Substitutions in a nanobody directed at a UPF0147 family protein

The target is a UPF0147 family protein from the DPANN group.

Target sequence: MPEAIQDVVELLAQIETDFSVPKNIRIRVRNAIDVLEDDSGSLLAVKADKALEELEAVSNDSNLPTYTRTQIWHIVSLLESNK

Starting nanobody, numbered sequentially along the chain: QVQLVESGGGSVQAGGSLRLSCAASGSTSGIEIMGWYRQAPGKQRELVAAILDSGSTSYADFVKGRFTISRDNAKNTVYLQMNSLKPEDTAVYYCKALQVLDDDTGETVVYWGQGTQVTVSS

The predicted pose of the binder on its target:
Amino acid sequence: MPEAIQDVVELLAQIETDFSVPKNIRIRVRNAIDVLEDDSGSLLAVKADKALEELEAVSNDSNLPTYTRTQIWHIVSLLESNK
Amino acid sequence: QVQLVESGGGSVQAGGSLRLSCAASGSTSGIEIMGWYRQAPGKQRELVAAILDSGSTSYADFVKGRFTISRDNAKNTVYLQMNSLKPEDTAVYYCKALQVLDDDTGETVVYWGQGTQVTVSS
């Protein structure tokens, strides 16, 4: 797994383990992590696009804390740059 | 109602190790996140590490691979293995747990332990 994608997974894990983040958001973050860590032979660009779909849903959630929205925006940028 | 009891704190010399434990008791069903915070005199309480019931973990940047969080779900206990301790790690360490009461409403309760002192002398 590329170093930049390992960084994305680490940043997502910070959101998934955040006591202030609602559970429905934590679930979507977990789904994104699972897709990125999938070792089934899918292309990175395909895995990244699937993870980006989950993160788009997070970004549209009205219950998303403001600081988490900033974290997601950074993660999305990093993931798009490295797919 | 959940009670969190920390143990394992104490005094060590720089470079030493300590292992903190936090046991949750009471109505513990639905405890999803457990973790450690610390507070040094005159500073704000800060996150050290957190762990989900699934085993997913995160660490503050200052940990730099020196601490490891782990969890025994059957015992509802979280551990913090602290290696290569520095005087800067001197603080009261608090256990925190988040319990999800209702998946449909998202209702949660947060619990804090009373804290355990860690003192690292040079």

All structures and binding effects described here are computed predictions, not measurements.

The first mutant changes glycine 35 to asparagine in CDR1, and serine 56 to asparagine and serine 58 to tyrosine in CDR2. It is predicted to bind much more weakly than the starting design. Originally, Gly35 grazes target Phe19, Ser56 hydrogen-bonds to target Glu16 and Arg30, and Ser58 to target Thr17. Larger side chains may crowd these sites, but the mutant yields no reliable pose to check.

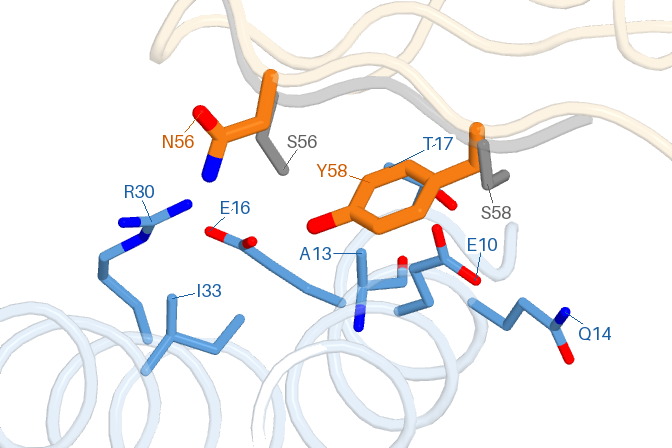
Serine 58 to tyrosine and serine 56 to asparagine, overlaid on the earlier pose near target Glu16, Thr17 and Arg30, with old side chains gray, new ones orange and target residues blue. The close-ups each come from a single predicted structure, whose polar contacts are dashed; the text counts only contacts that most of the models share.

Changing isoleucine 33 to tyrosine (CDR1), threonine 57 to serine (CDR2) and lysine 96 to valine (CDR3) is expected to hurt greatly. Ile33 lies against target Thr17, Phe19 and Arg26, Lys96 also meets Phe19, and Thr57 is peripheral. The packing around Phe19 may be disturbed, although the mutant cannot be placed with confidence.

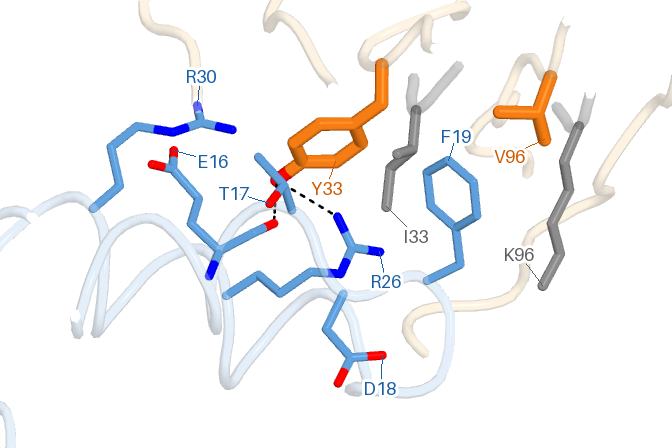
Isoleucine 33 to tyrosine and lysine 96 to valine, with target Thr17, Phe19 and Arg26.

With methionine 34 to tryptophan in CDR1, leucine 52 to histidine in CDR2 and lysine 96 to phenylalanine, predicted binding is far weaker. Met34 only brushes target Phe19, while Leu52 rests on target Glu16 and Thr17. The new rings may be too bulky, but no dependable complex emerges.

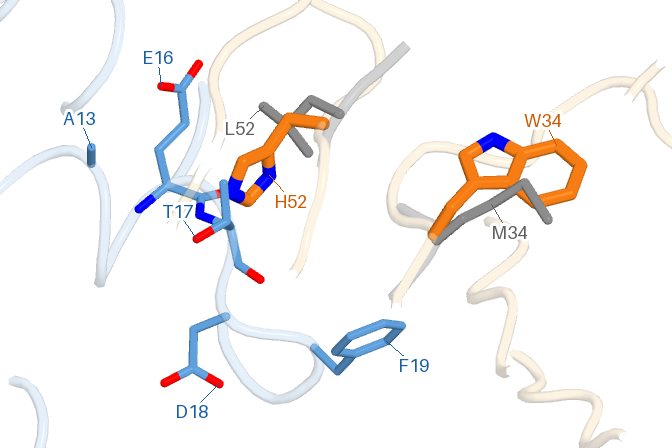
Leucine 52 to histidine and methionine 34 to tryptophan, overlaid on the earlier pose near target Glu16, Thr17 and Phe19.

The next mutant combines leucine 52 to isoleucine with leucine 98 to methionine and aspartate 103 to histidine in CDR3. It is expected to bind much more weakly, and its pose is uncertain. Leu98 originally contacts target Phe19, and Asp103 forms a salt bridge with target Lys23, for which histidine lacks the negative charge.

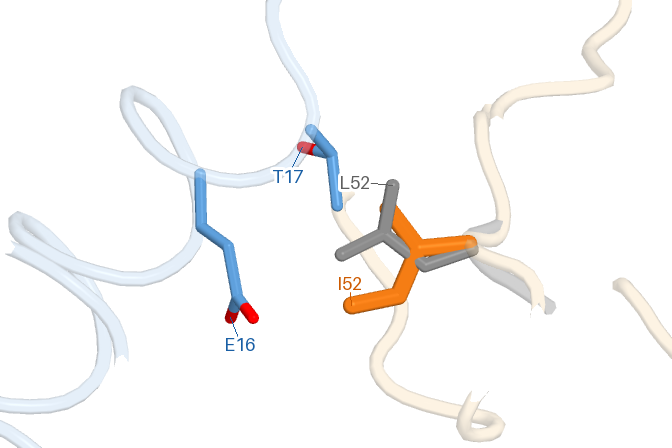
Leucine 52 to isoleucine, overlaid on the earlier pose beside target Glu16 and Thr17.

Substituting leucine 52 to serine, threonine 57 to lysine and serine 58 to arginine, all in CDR2, is expected to help greatly. Ser52 adds a hydrogen bond to target Glu16, which leucine's side chain cannot make. Arg58 keeps contact with target Gln14 but loses Thr17, and Lys57 stays peripheral. Nearby, binder Ser54 gains hydrogen bonds to target Glu16 and Arg30, and binder Ser56 meets target Ala13. A smaller residue 52 may let the loop settle closer, though no substitution is isolated. This becomes the best design so far.

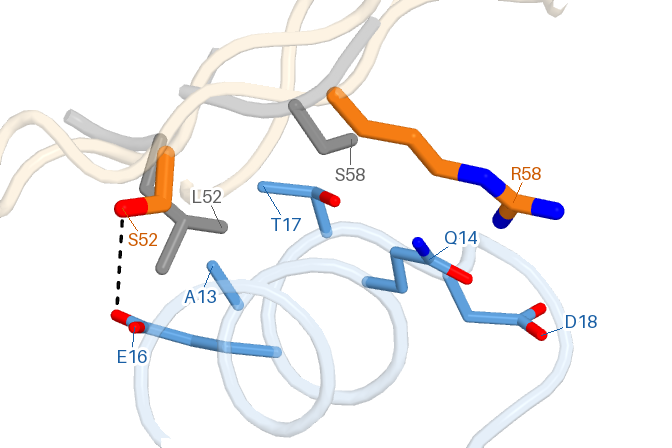
Serine 58 to arginine and leucine 52 to serine, with target Gln14, Glu16 and Thr17.

Isoleucine 33 to valine leaves predicted binding essentially unchanged and is not retained. The shorter side chain still reaches target Thr17, Phe19 and Arg26, and binder Ala50 now touches Phe19. Isoleucine's extra carbon apparently matters little.

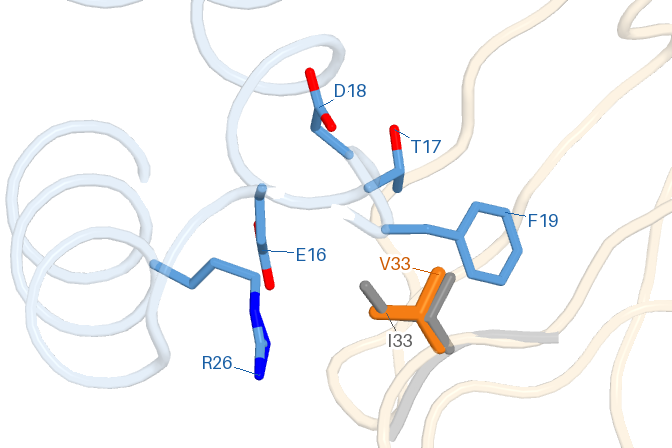
Isoleucine 33 to valine, with target Thr17, Phe19 and Arg26.

A mutant carrying arginine 58 to aspartate, valine 100 to proline (CDR3) and aspartate 103 to glutamate is predicted to bind far more weakly. Arg58 had contacted target Gln14, while Val100 and Asp103 had engaged target Lys23. Proline could distort CDR3, and Asp58 brings negative charge toward target Asp18, but no trustworthy pose supports either idea.

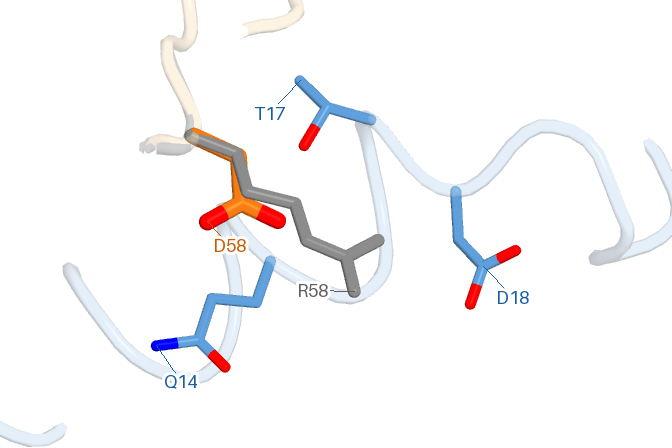
Arginine 58 to aspartate, overlaid on the earlier pose near target Gln14, Thr17 and Asp18.

Together, serine 54 to arginine in CDR2, leucine 98 to methionine and aspartate 103 to tyrosine are expected to hurt badly. Arg54 trades hydrogen bonds to target Glu16 and Arg30 for a salt bridge with target Asp34, and sits near the like-charged Arg30. Binder Ser56 loses its bond to Arg30, while binder Asp53 pairs with that arginine but approaches the like-charged Glu16. Met98 meets target Phe19 and Arg26, and Tyr103 touches target Lys23 without a salt bridge. The lost bonds and new repulsions probably outweigh the gains.

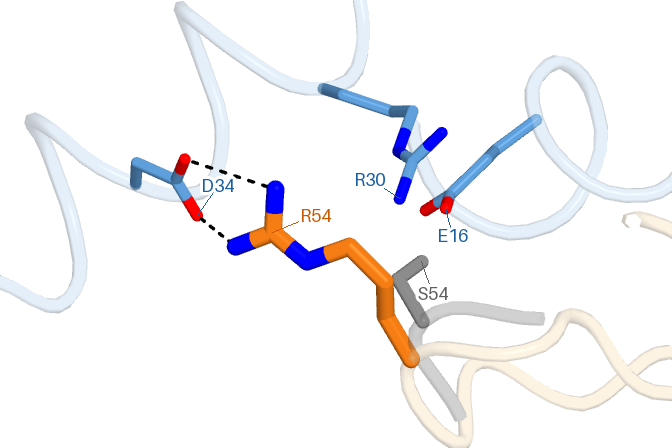
Serine 54 to arginine, with target Glu16, Arg30 and Asp34.

With arginine 58 to glutamine alone, the nanobody is predicted to bind more tightly. Where arginine only lay against target Gln14, glutamine also hydrogen-bonds to Thr17 and to the backbone of both residues. Its neutral amide can donate and accept hydrogen bonds, which seems to suit this polar stretch of helix. This is now the best design so far.

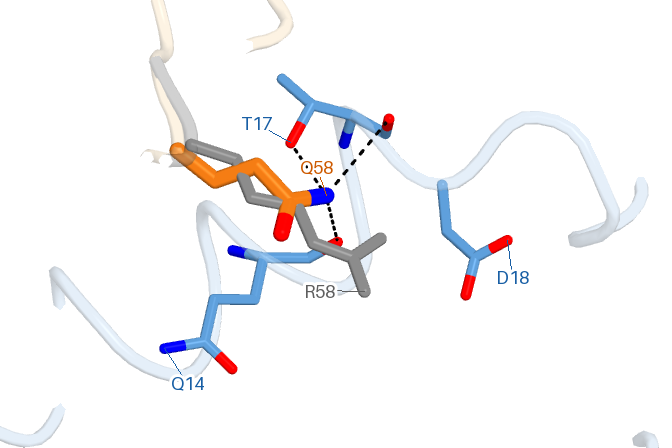
Arginine 58 to glutamine, with target Gln14 and Thr17.

Changing glutamine 58 to asparagine is expected to hurt considerably. The shorter amide still touches target Gln14 and bonds to Thr17, but the backbone bonds disappear and binder Ser52 no longer packs against target Glu16. These losses may contribute, although they do not fully explain so large a drop.

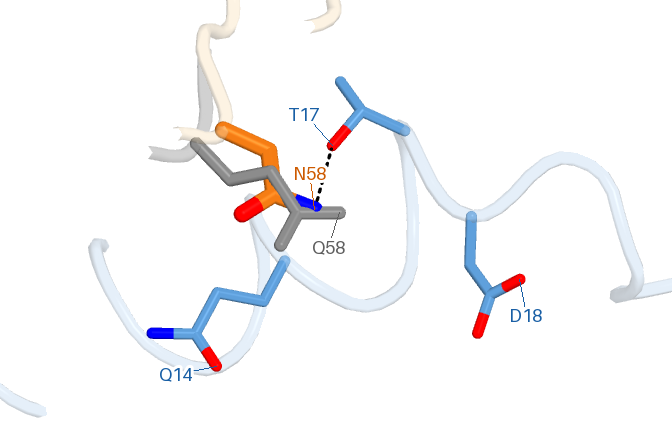
Glutamine 58 to asparagine, with target Gln14 and Thr17.

The combination of isoleucine 33 to asparagine, serine 52 to alanine and glutamine 58 to serine is expected to help. Asn33 gives up target Arg26, keeps Thr17 and Phe19, and hydrogen-bonds to the backbone of Glu16, Thr17 and Asp18. Ala52 rests on target Glu16 without a hydrogen bond, Ser58 bonds to target Thr17 but loses the backbone bonds, and binder Ala50 meets Phe19. An amide satisfying the backbone where the target helix ends plausibly offsets the losses, though its effect is not isolated. The mutant becomes the best design so far.

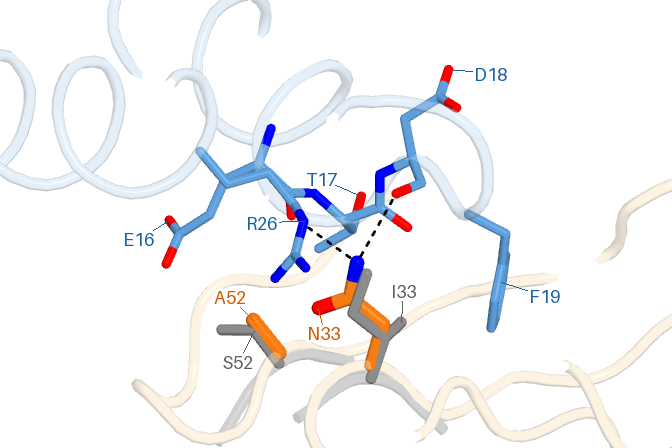
Isoleucine 33 to asparagine and serine 52 to alanine, with target Glu16, Thr17, Asp18 and Phe19.

Glycine 35 to arginine gives much weaker predicted binding. Glycine sits at the edge of target Phe19, and the mutant has no credible pose. There is probably no room here for a long, charged side chain.

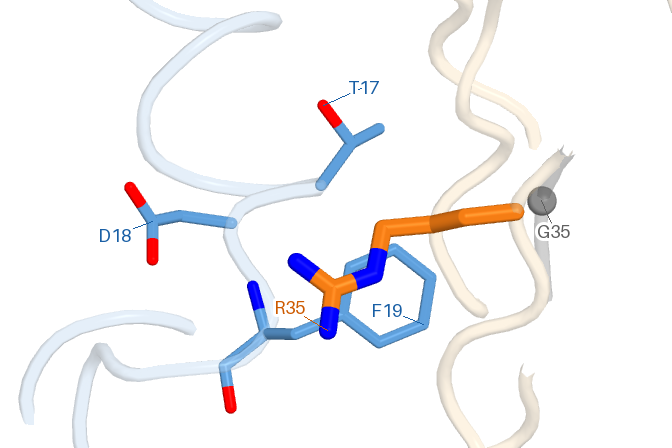
Glycine 35 to arginine, overlaid on the earlier pose beside target Phe19.

The mutant with asparagine 33 to isoleucine, alanine 52 to serine and serine 58 to valine is predicted to bind much more weakly. Ile33 regains target Arg26 and Ser52 its bond to target Glu16. However, isoleucine cannot make asparagine's backbone bonds, Val58 cannot bond to target Thr17, and binder Ala50 leaves Phe19. Hydrophobic contact seems a poor replacement for these polar links.

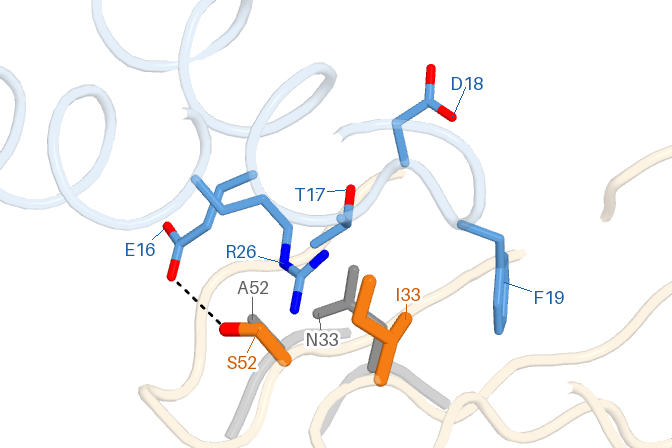
Asparagine 33 to isoleucine and alanine 52 to serine, with target Glu16, Thr17, Asp18 and Arg26.

Introducing glycine 35 to aspartate, alanine 50 to proline (CDR2) and aspartate 103 to serine is expected to hurt severely, and the complex is poorly defined. Gly35 and Ala50 border target Phe19, where a charge or a backbone kink may fit badly. Serine also cannot keep the salt bridge to target Lys23.

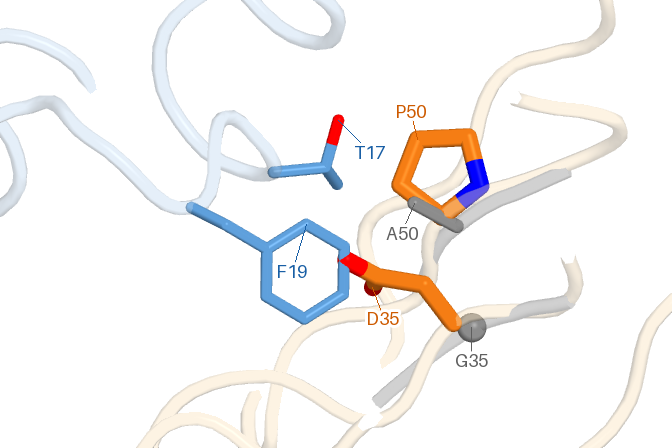
Alanine 50 to proline and glycine 35 to aspartate, overlaid on the earlier pose near target Thr17 and Phe19.

For asparagine 33 to isoleucine with lysine 57 to threonine and serine 58 to aspartate, the prediction is much weaker binding. Position 57 remains marginal. Ile33 again forfeits the backbone bonds, Asp58 touches target Gln14 without bonding to Thr17, and binder Ala50 loses target Phe19. The same missing hydrogen bonds are a likely cause.

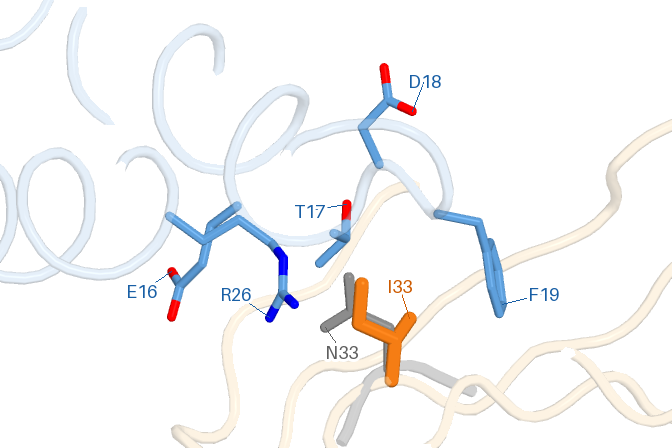
Asparagine 33 to isoleucine, with target Glu16, Thr17, Asp18 and Phe19.

Combining asparagine 33 to isoleucine with serine 56 to tyrosine and serine 58 to asparagine is expected to hurt greatly. Tyr56 lies against the target's Glu16 and Ile33 and bonds to its Asp34 and Glu37, but abandons serine's bonds to Glu16 and Arg30. Binder Asp53 again pairs with Arg30 while nearing Glu16. The hydrogen bonds from binder positions 33 and 58 vanish, as does Ala50's contact with target Phe19, and the tyrosine apparently cannot compensate.

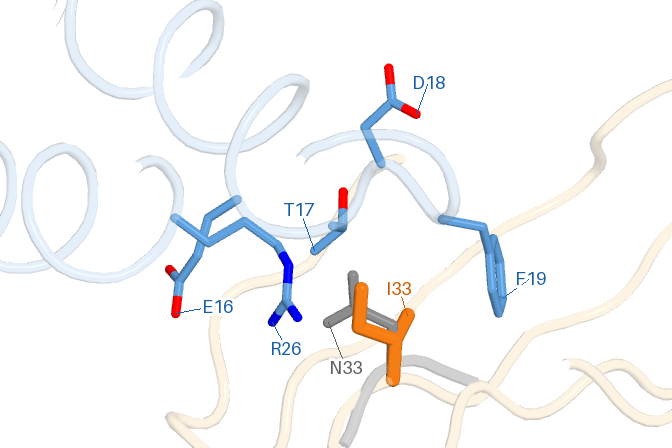
Asparagine 33 to isoleucine, with target Thr17, Phe19 and Arg26.

A mutant with glutamate 32 to phenylalanine (CDR1), isoleucine 51 to proline (CDR2) and aspartate 103 to asparagine is predicted to bind far more weakly. Glu32 had formed salt bridges with target Lys23 and Arg26, and Asp103 with Lys23, while Ile51 only skimmed target Thr17. Removing both charges, or straining the backbone with proline, could be responsible, but no reliable pose is obtained.

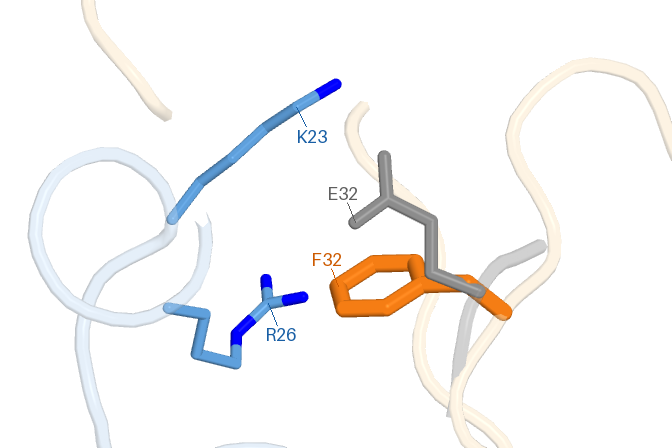
Glutamate 32 to phenylalanine, overlaid on the earlier pose beside target Lys23 and Arg26.

The best design overall carries isoleucine 33 to asparagine, leucine 52 to alanine and threonine 57 to lysine, with position 58 back at serine. Its interface is modelled with confidence, and it is predicted to bind much more tightly than the starting nanobody.

Final sequence: QVQLVESGGGSVQAGGSLRLSCAASGSTSGIENMGWYRQAPGKQRELVAAIADSGSKSYADFVKGRFTISRDNAKNTVYLQMNSLKPEDTAVYYCKALQVLDDDTGETVVYWGQGTQVTVSS

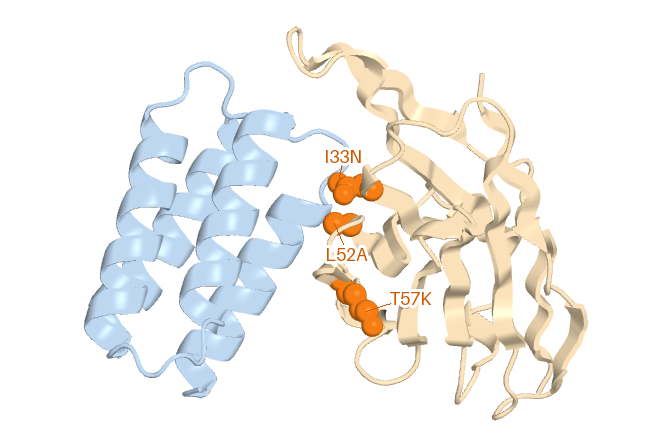
The final complex, with the target pale blue, the nanobody pale orange and side chains that differ from the start as orange spheres.

The predictions favor small or neutral polar binder residues along the target's helices: asparagine at 33 for the backbone of Glu16 to Asp18, alanine or serine at 52, and serines at 54 and 56 for Glu16 and Arg30. Position 58 appears suited to serine or glutamine bonding to target Thr17, whereas asparagine fares poorly. Target Phe19 is enclosed by binder Asn33, framework Tyr37, Ala50, Lys96 and Leu98, with Gly35 best left small. Binder Glu32 and Asp103 supply negative charge to the target's Lys23 and Arg26 patch, with Val100 alongside. On evidence that comes mostly from combined substitutions, the predictions argue against bulk or new charge near Phe19, large residues at 54 and 56, prolines in the binding loops and loss of those salt bridges.